# Antibody Swaps on an ArsR Family Regulator

The surface covered by the starting antibody spans helices, strands and connecting loops, where acidic and polar side chains mix with leucines and tyrosines. It belongs to the target, an ArsR family transcriptional regulator from Pseudomonadota, and the binder is an antibody Fv. All structures and outcomes here, however plausible, are computed rather than measured.

Target sequence: MSTATTSPSDPISPSETESAPKDLAEQMKQASMQASQLLKSLSHPDRLLLLCQLTQGEYCVSELESLVGVGQPSLSQQLGILRKDELVSTRREGKQIYYSIASDDALAVLDLLYQRFCAKTDG

Starting design: VH: EVQLVESGGGLVQPGGSLRLSCAASGFTLSNYHMSWVRQAPGKGLEWVSVISSDEFIYYADSVKGRFTISRHNSKNTLYLQMNSLRAEDTAVYYCARQPISHDVWGQGTTVTVSS VL: DIVMTQSPSFLSASVGDRVTITCRASQGINKHYLAWYQQKPGKAPKLLIYAGSFLASGVPSRFSGSGSGTEFTLTISSLQPEDFATYYCQQTGRRPPYTFGQGTKLEIK

The predicted pose of the binder on its target:
Amino acid sequence: MSTATTSPSDPISPSETESAPKDLAEQMKQASMQASQLLKSLSHPDRLLLLCQLTQGEYCVSELESLVGVGQPSLSQQLGILRKDELVSTRREGKQIYYSIASDDALAVLDLLYQRFCAKTDG
Amino acid sequence: EVQLVESGGGLVQPGGSLRLSCAASGFTLSNYHMSWVRQAPGKGLEWVSVISSDEFIYYADSVKGRFTISRHNSKNTLYLQMNSLRAEDTAVYYCARQPISHDVWGQGTTVTVSS
Amino acid sequence: DIVMTQSPSFLSASVGDRVTITCRASQGINKHYLAWYQQKPGKAPKLLIYAGSFLASGVPSRFSGSGSGTEFTLTISSLQPEDFATYYCQQTGRRPPYTFGQGTKLEIK
Repeated sequence: MSTATTSPSDPISPSETESAPKDLAEQMKQASMQASQLLKSLSHPDRLLLLCQLTQGEYCVSELESLVGVGQPSLSQQLGILRKDELVSTRREGKQIYYSIASDDALAVLDLLYQRFCAKTDG
Repeated sequence: EVQLVESGGGLVQPGGSLRLSCAASGFTLSNYHMSWVRQAPGKGLEWVSVISSDEFIYYADSVKGRFTISRHNSKNTLYLQMNSLRAEDTAVYYCARQPISHDVWGQGTTVTVSS
Repeated sequence: DIVMTQSPSFLSASVGDRVTITCRASQGINKHYLAWYQQKPGKAPKLLIYAGSFLASGVPSRFSGSGSGTEFTLTISSLQPEDFATYYCQQTGRRPPYTFGQGTKLEIK
């Protein structure tokens, strides 16, 4: 569907200024796809918990296991998904691999979810 | 209402000891990373220590071996035990909840180390 | 340890001015763990910016943060009387210690 819906680069002559609604519609479709992909990446309880913990700092795998309570091998699988989707990045230091937040969009959604489900307004 | 209140500051001689307390209300302290931050008179902010929700503990080099951070979960209270105090430890000491989108700081408690 | 160095250390400005304060890290840090605080005399610090560019709750939109790598900027687009204070950056993007910059005192001209 995306090839049919992407309106692939058919050159449009200058006389077709009425295509401005089409350009807006295509921008909306692309934004919808990007937002949907982000929401899919966030739609797992363990991934949400991992990301929430990572908002507070950089952690290695053993620290995340302890802080979040997700055991192996599920922890490595969820961190792998987060890294593949570019919501986290990694840094090697010695034998340890440290995870940290890599996405502004993920942070914005996490802040919203925190406000709606976890926090009261602090005045 | 989310609040942090520090206490236990005072005047102490070099080499002495003091224990600071930070009482939390409106949230469960053990669910957050909690820090001590200090500010010497006329100086900037200096991070001192942090305790994570799972009790991972870290100290600034300047206090390592002399200060101990801890918490008492049922009292919802954070502590800083300060031993072998030096003149350069003179400061206002704040407890703080690590920032997510809204930080919480106490009002500070003053420690003066002077002979 | 990551050293955070602010410039300028002292700034005199007038109401309505655009003000820029810079924070430099001794090594690259993840911008999502860079925060800016405002502190007025006799008061505890108050969070302005978290995660490099996100406004904390209740902070006016004239404040903005930007930057990545080793250089980060706090901008006040149109200075107001209540903005005269000391400003600090802090990083939590590497392992502890979670170091602060030395501060920038912003005073009325």

Numbering is sequential along each chain. Binder residues carry the prefix VH or VL, and unprefixed residues belong to the target. Each design is made from, and compared with, the best so far, called the reference.

## Design 1

Does the VH S30D, VL G93A variant gain or lose affinity?

Prediction: It gains affinity.

VH position 30, in CDR-H1, has no steady target contact before or after. In CDR-L3, VL G93 grazes E58 while the alanine makes no lasting contact, and VL Y33 stops packing against L54 and T55. These contacts do not explain the gain. Both swaps enter the reference.

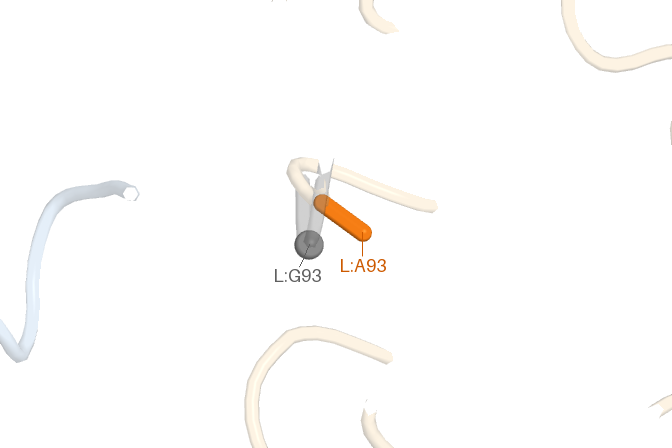
VL G93A, with the old side chain gray and the new one orange; target residues, blue in close-ups, are too distant to appear here. The close-ups each come from a single predicted structure, whose polar contacts are dashed; the text goes by what most predictions agree on, which may be fewer bonds.

## Design 2

How does VL Y33N with VL Y98P fare against the reference?

Prediction: It fares far worse.

VL Y33, in CDR-L1, hydrogen-bonds to the backbone of L54 and I101 and rests against G57, S100 and I101, whereas VL Y98 only brushes Q56. The variant cannot be placed reliably on the target. Asparagine may be too short to replace the ring, though proline could also distort CDR-L3. The reference stands.

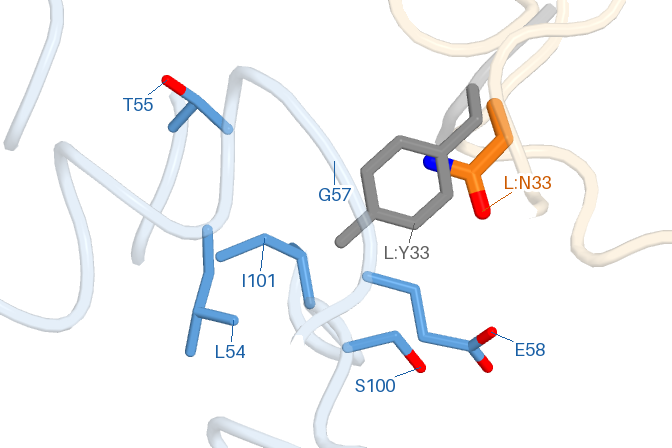
VL Y33N, overlaid on the reference pose, near L54, G57, S100 and I101.

## Design 3

With VH D30S, VH H33D, VH E55G and VL K31R, does the binder become less sticky?

Prediction: Yes, less sticky.

Aspartate at VH 33 keeps the hydrogen bonds to Q56 and Y59 but loses histidine's bond to Q53 and its packing against Y59. VH E55G removes a hydrogen bond to S66. VL R31 preserves the salt bridge to D104, and VH 30 still makes no steady contact. The thinner VH contacts plausibly account for the decline, and no swap is kept.

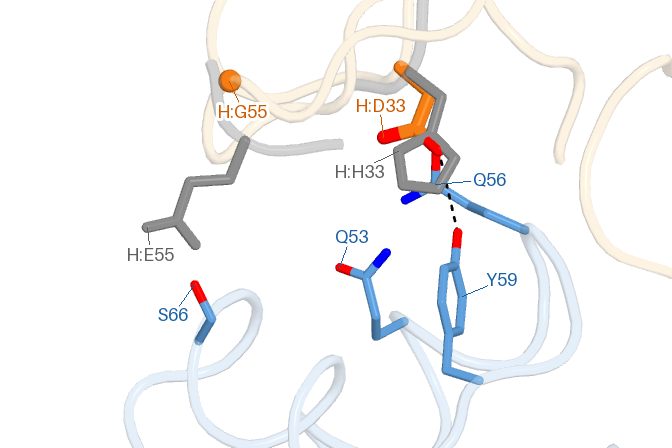
VH H33D and VH E55G with Q53, Q56, Y59 and S66.

## Design 4

Would you expect VH S52T, VH Y58G, VH I100Q and VH S101E to destabilise the complex?

Prediction: Yes, the complex is likely destabilised.

VH S101, in CDR-H3, sits at the edge of D111 and Q115. Glutamate there hydrogen-bonds to Q115 but brings a negative charge close to D111, a possible source of repulsion. VH 52 and VH 58 lose faint contacts, while VH 100 still skims T55 and Y114. Elsewhere, contacts with E58, E63 and L107 drop away. The reference stays.

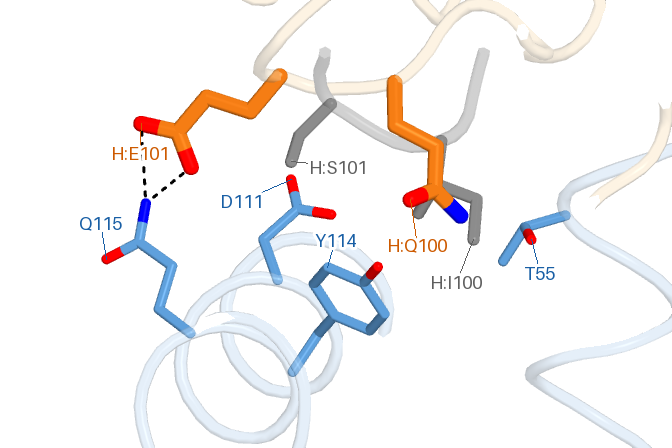
VH S101E and VH I100Q with T55, D111, Y114 and Q115.

## Design 5

Do VH Y58F, VH I100M, VL R95K and VL Y98F make a better, worse or equivalent binder?

Prediction: A much worse binder.

Lysine at VL 95 keeps the salt bridge to E63 and the packing against the target's Y98, but loses arginine's hydrogen bond to the E58 backbone. Both new phenylalanines lose faint contacts. VH M100 gains packing against T55 and L107, while VH H33 stops packing against Y59 and VL H32 against L107. Arginine's branched, hydrogen-bonding tip may matter, though it is not tested alone. All four swaps are dropped.

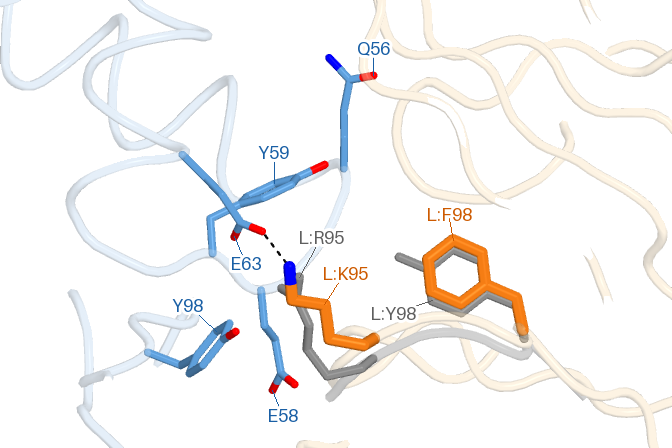
VL R95K and VL Y98F with Q56, E58, Y59, E63 and the target's Y98.

## Design 6

Does the VH P99G variant gain or lose affinity?

Prediction: It loses affinity.

VH P99 has no steady target contact, and glycine only grazes T55 and Q56. VH Q98 gains a hydrogen bond to the Q56 backbone, while VL H32 loses its packing against L107. Proline restricts a backbone and glycine frees it, so CDR-H3 may benefit from stiffness here. The proline stays.

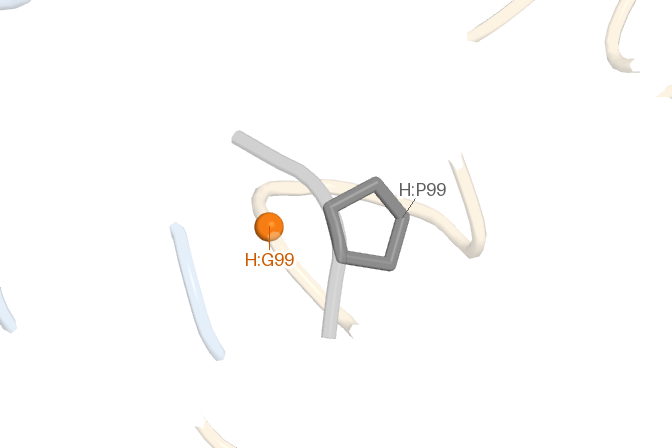
VH P99G, with no target residue near enough to draw.

## Design 7

How does VH Y32F with VL N30D fare against the reference?

Prediction: It fares about equally.

Without its hydroxyl, VH 32 loses the hydrogen bond to Y114. Aspartate at VL 30 gives up asparagine's bonds to S100 and the I101 backbone, and sits near the similarly charged E58. VH F56 gains packing against Y59, while VL Y33 loses it against I101. The lost bonds may be dispensable, but the contacts do not clearly explain the tie. Neither swap is kept.

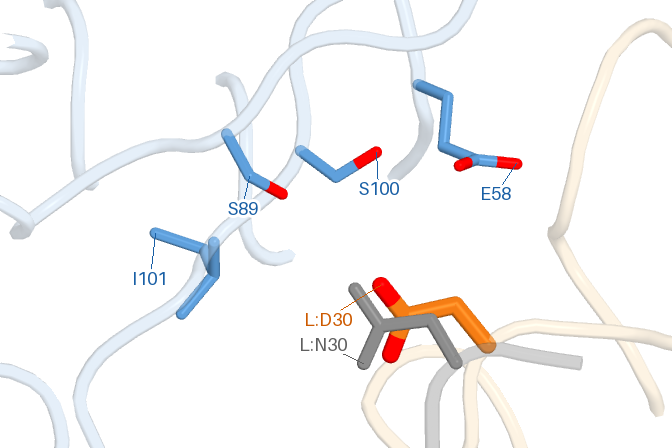
VL N30D with E58, S89, S100 and I101.

## Design 8

With VL N30Y and VL R95F, does the binder become less sticky?

Prediction: Yes, far less sticky.

No dependable binding arrangement emerges. Phenylalanine cannot reproduce the salt bridge from VL R95 to E63 or its hydrogen bond to the E58 backbone. Tyrosine may also crowd the spot where VL N30 meets S100 and I101. Either could be responsible, and the reference is unchanged.

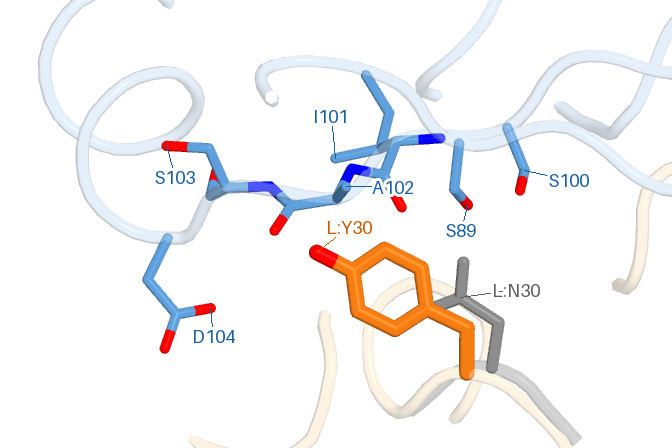
VL N30Y, overlaid on the reference pose, near S89, S100, I101 and D104.

## Design 9

Would you expect VH H33D, VH E55G, VH Q98A and VH H102Y to destabilise the complex?

Prediction: Yes, the complex is likely much less stable.

As in design 3, the first two swaps remove hydrogen bonds to Q53 and S66 and packing against Y59. Alanine at VH 98 also reduces packing against Q56 to a glancing touch, while VH 102 makes no steady contact either way. New contacts from VH P99 to T55 and VL Y33 to L54 apparently do not compensate. The set is discarded.

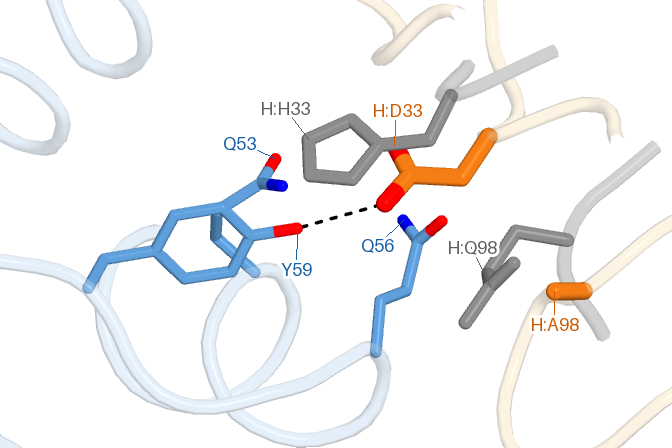
VH H33D and VH Q98A with Q53, Q56 and Y59.

## Design 10

Do VL N30Q and VL Y33H make a better, worse or equivalent binder?

Prediction: A much worse binder.

Both original residues hydrogen-bond to the I101 backbone, and the variant finds no convincing fit. Glutamine lengthens the amide side chain, while histidine offers a smaller ring without tyrosine's hydroxyl. Backbone partners have little freedom to move, so exact reach may matter. Neither swap carries forward.

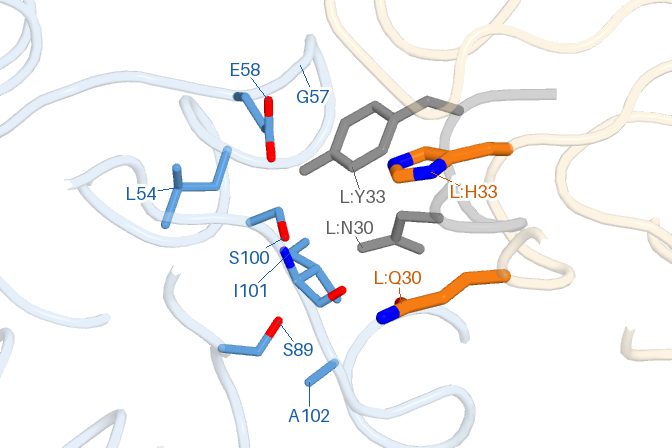
VL Y33H and VL N30Q, overlaid on the reference pose, near L54, G57, S100 and I101.

## Design 11

Does the VH S53N variant gain or lose affinity?

Prediction: It gains affinity.

Serine at this CDR-H2 position hardly reaches L67. Asparagine packs against L67 and hydrogen-bonds to S66, and nearby VH F56 gains packing against Y59. The longer polar side chain seems to suit a helix face that presents a hydroxyl beside a leucine. This lone swap earns the credit and joins the reference.

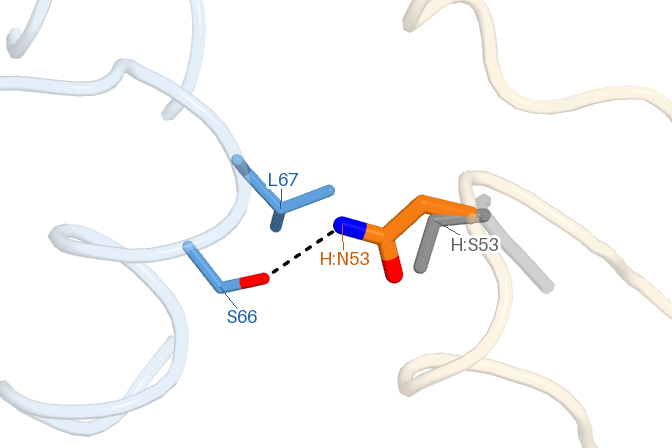
VH S53N with S66 and L67.

## Design 12

How does the combination of VH F27W, VH F56Y, VL Y33L and VL Y50R fare against the reference?

Prediction: It fares far worse.

In the reference, VH F27 brushes D122, VH F56 lies against Y59 and E63, and the framework residue VL Y50 hydrogen-bonds to D111. The variant's position on the target is uncertain. Leucine cannot supply side-chain hydrogen bonds to the L54 and I101 backbone, making VL Y33L one suspect among four. The reference stands.

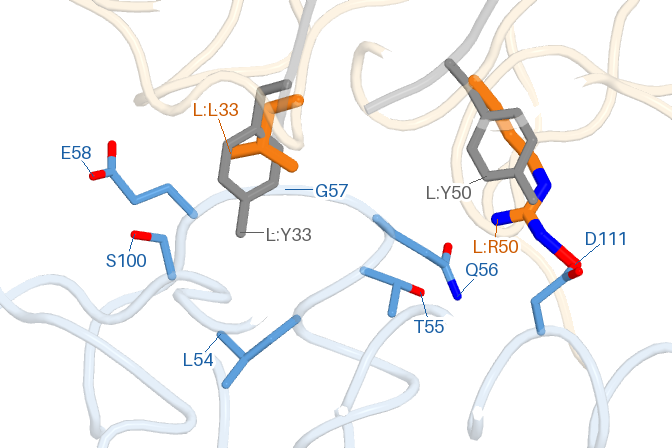
VL Y33L and VL Y50R, overlaid on the reference pose, near L54, G57, S100 and D111.

## Design 13

With VH R97N and VL Y33W, does the binder become less sticky?

Prediction: Yes, far less sticky.

Again there is no reliable placement. VH R97 only skims Y114 and D122, though it could support CDR-H3. Tryptophan keeps an aromatic ring at VL 33 but is bulkier and lacks the hydroxyl. Four different replacements now suggest that this site needs tyrosine's shape and polarity together, although each comes with other swaps. Both swaps are dropped.

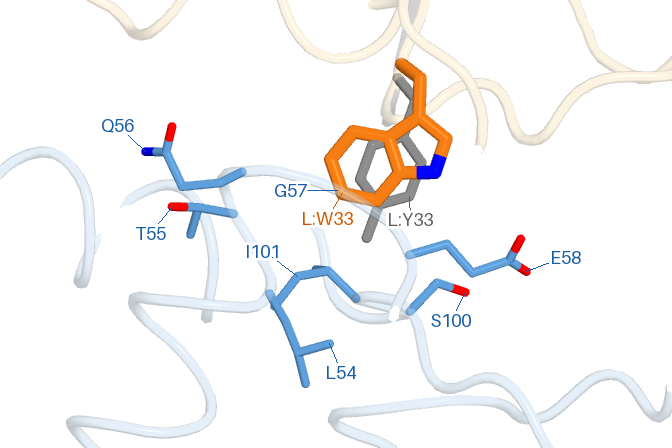
VL Y33W, overlaid on the reference pose, near L54, G57, S100 and I101.

## Design 14

Would you expect VH H33P, VH S52H, VH Y58S and VH Q98R to destabilise the complex?

Prediction: No, the complex is likely stabilised.

Proline at VH 33 keeps the packing against Q56 but gives up the histidine's other contacts. VH H52, replacing a serine that grazes L67, takes over both hydrogen bonding and packing with Y59. VH R98 turns a faint touch on Q56 into a hydrogen bond through its own backbone, and VH 58 loses a marginal contact with E63.

VH I100 also gains packing against L110, and VL Y33 and VL R94 gain contacts with E58. Handing Y59 to another histidine may explain why VH H33 is replaceable here, but no swap is isolated. All four enter the reference.

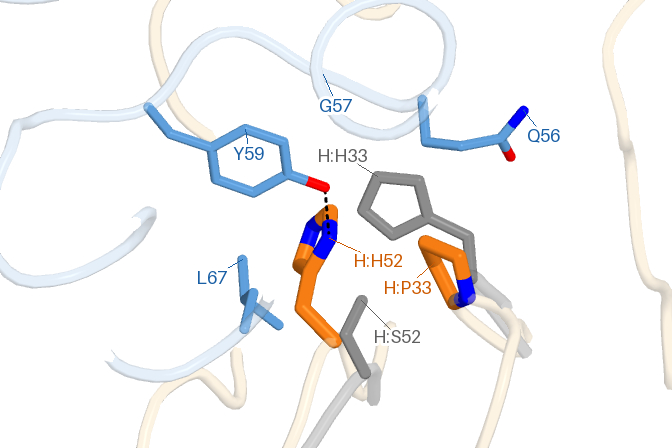
VH H33P and VH S52H with Q56, G57, Y59 and L67.

## Design 15

Does VH G26F make a better, worse or equivalent binder?

Prediction: An equivalent binder.

This CDR-H1 glycine lies at the fringe of the interface, brushing D122 and G123 at the target's C-terminus. Phenylalanine finds no steady partner, so its bulk seems to add nothing. The glycine stays.

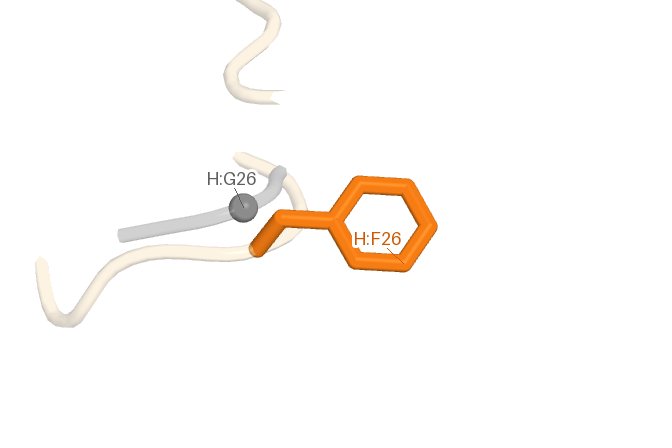
VH G26F, with no target residue near enough to draw.

## Design 16

On the current reference, does VH P99G gain or lose affinity?

Prediction: It loses affinity.

VH P99 now packs against Y114, and glycine trades this for a hydrogen bond from its backbone to Q56. VH R98 and VL N30 gain hydrogen bonds, but VH Y32 exchanges its bond to Y114 for packing, and VH H52 lets go of Y59. Together with design 6, this suggests that proline helps by holding the loop's shape. The reference keeps it.

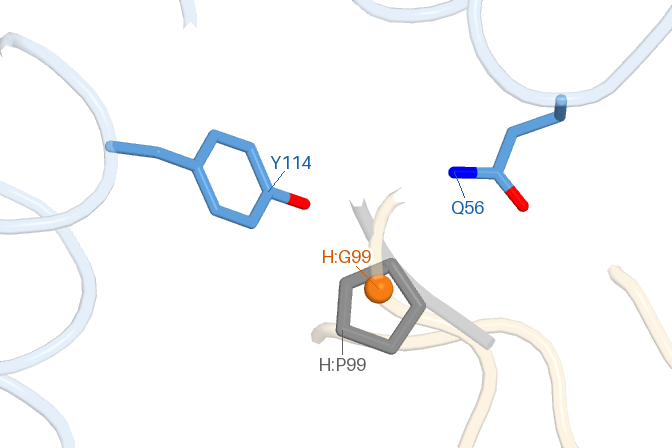
VH P99G with Q56 and Y114.

## What this target wants

Design 14 is the best overall, with a confidently modelled interface and predicted binding far better than the start. It carries VH S30D, VH H33P, VH S52H, VH S53N, VH Y58S, VH Q98R and VL G93A.

Final design: VH: EVQLVESGGGLVQPGGSLRLSCAASGFTLDNYPMSWVRQAPGKGLEWVSVIHNDEFISYADSVKGRFTISRHNSKNTLYLQMNSLRAEDTAVYYCARRPISHDVWGQGTTVTVSS VL: DIVMTQSPSFLSASVGDRVTITCRASQGINKHYLAWYQQKPGKAPKLLIYAGSFLASGVPSRFSGSGSGTEFTLTISSLQPEDFATYYCQQTARRPPYTFGQGTKLEIK

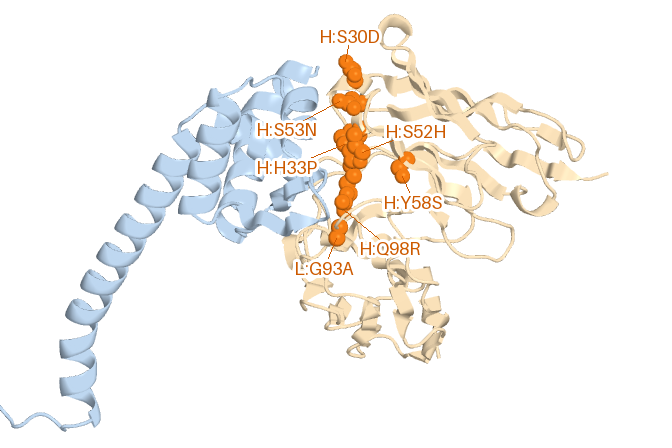
The final complex, with the target pale blue, the binder pale orange and the side chains that differ from the start as orange spheres.

On the light chain, the predictions favor tyrosine at VL 33 to reach the L54 and I101 backbone, and arginine at VL 95 to engage E58 and E63, although neither is swapped alone. A positive charge at VL 31 pairs with D104, while the rings of VL H32 and VL F54 cover the patch around L107.

On the heavy chain, they favor asparagine at VH 53 against S66 and L67, and proline at VH 99, the two preferences supported by single swaps. They also favor a histidine against Y59, supplied by VH 52 in the best design. VH F56 adds aromatic packing there, VH P33 and VH R98 meet Q56, and VH I100 lies against T55 and L110.

The predictions argue against glycine at VH 99 and, less directly, against replacing VL Y33 or VL R95, enlarging VL N30, pairing VH H33D with VH E55G, or placing an acidic side chain beside D111.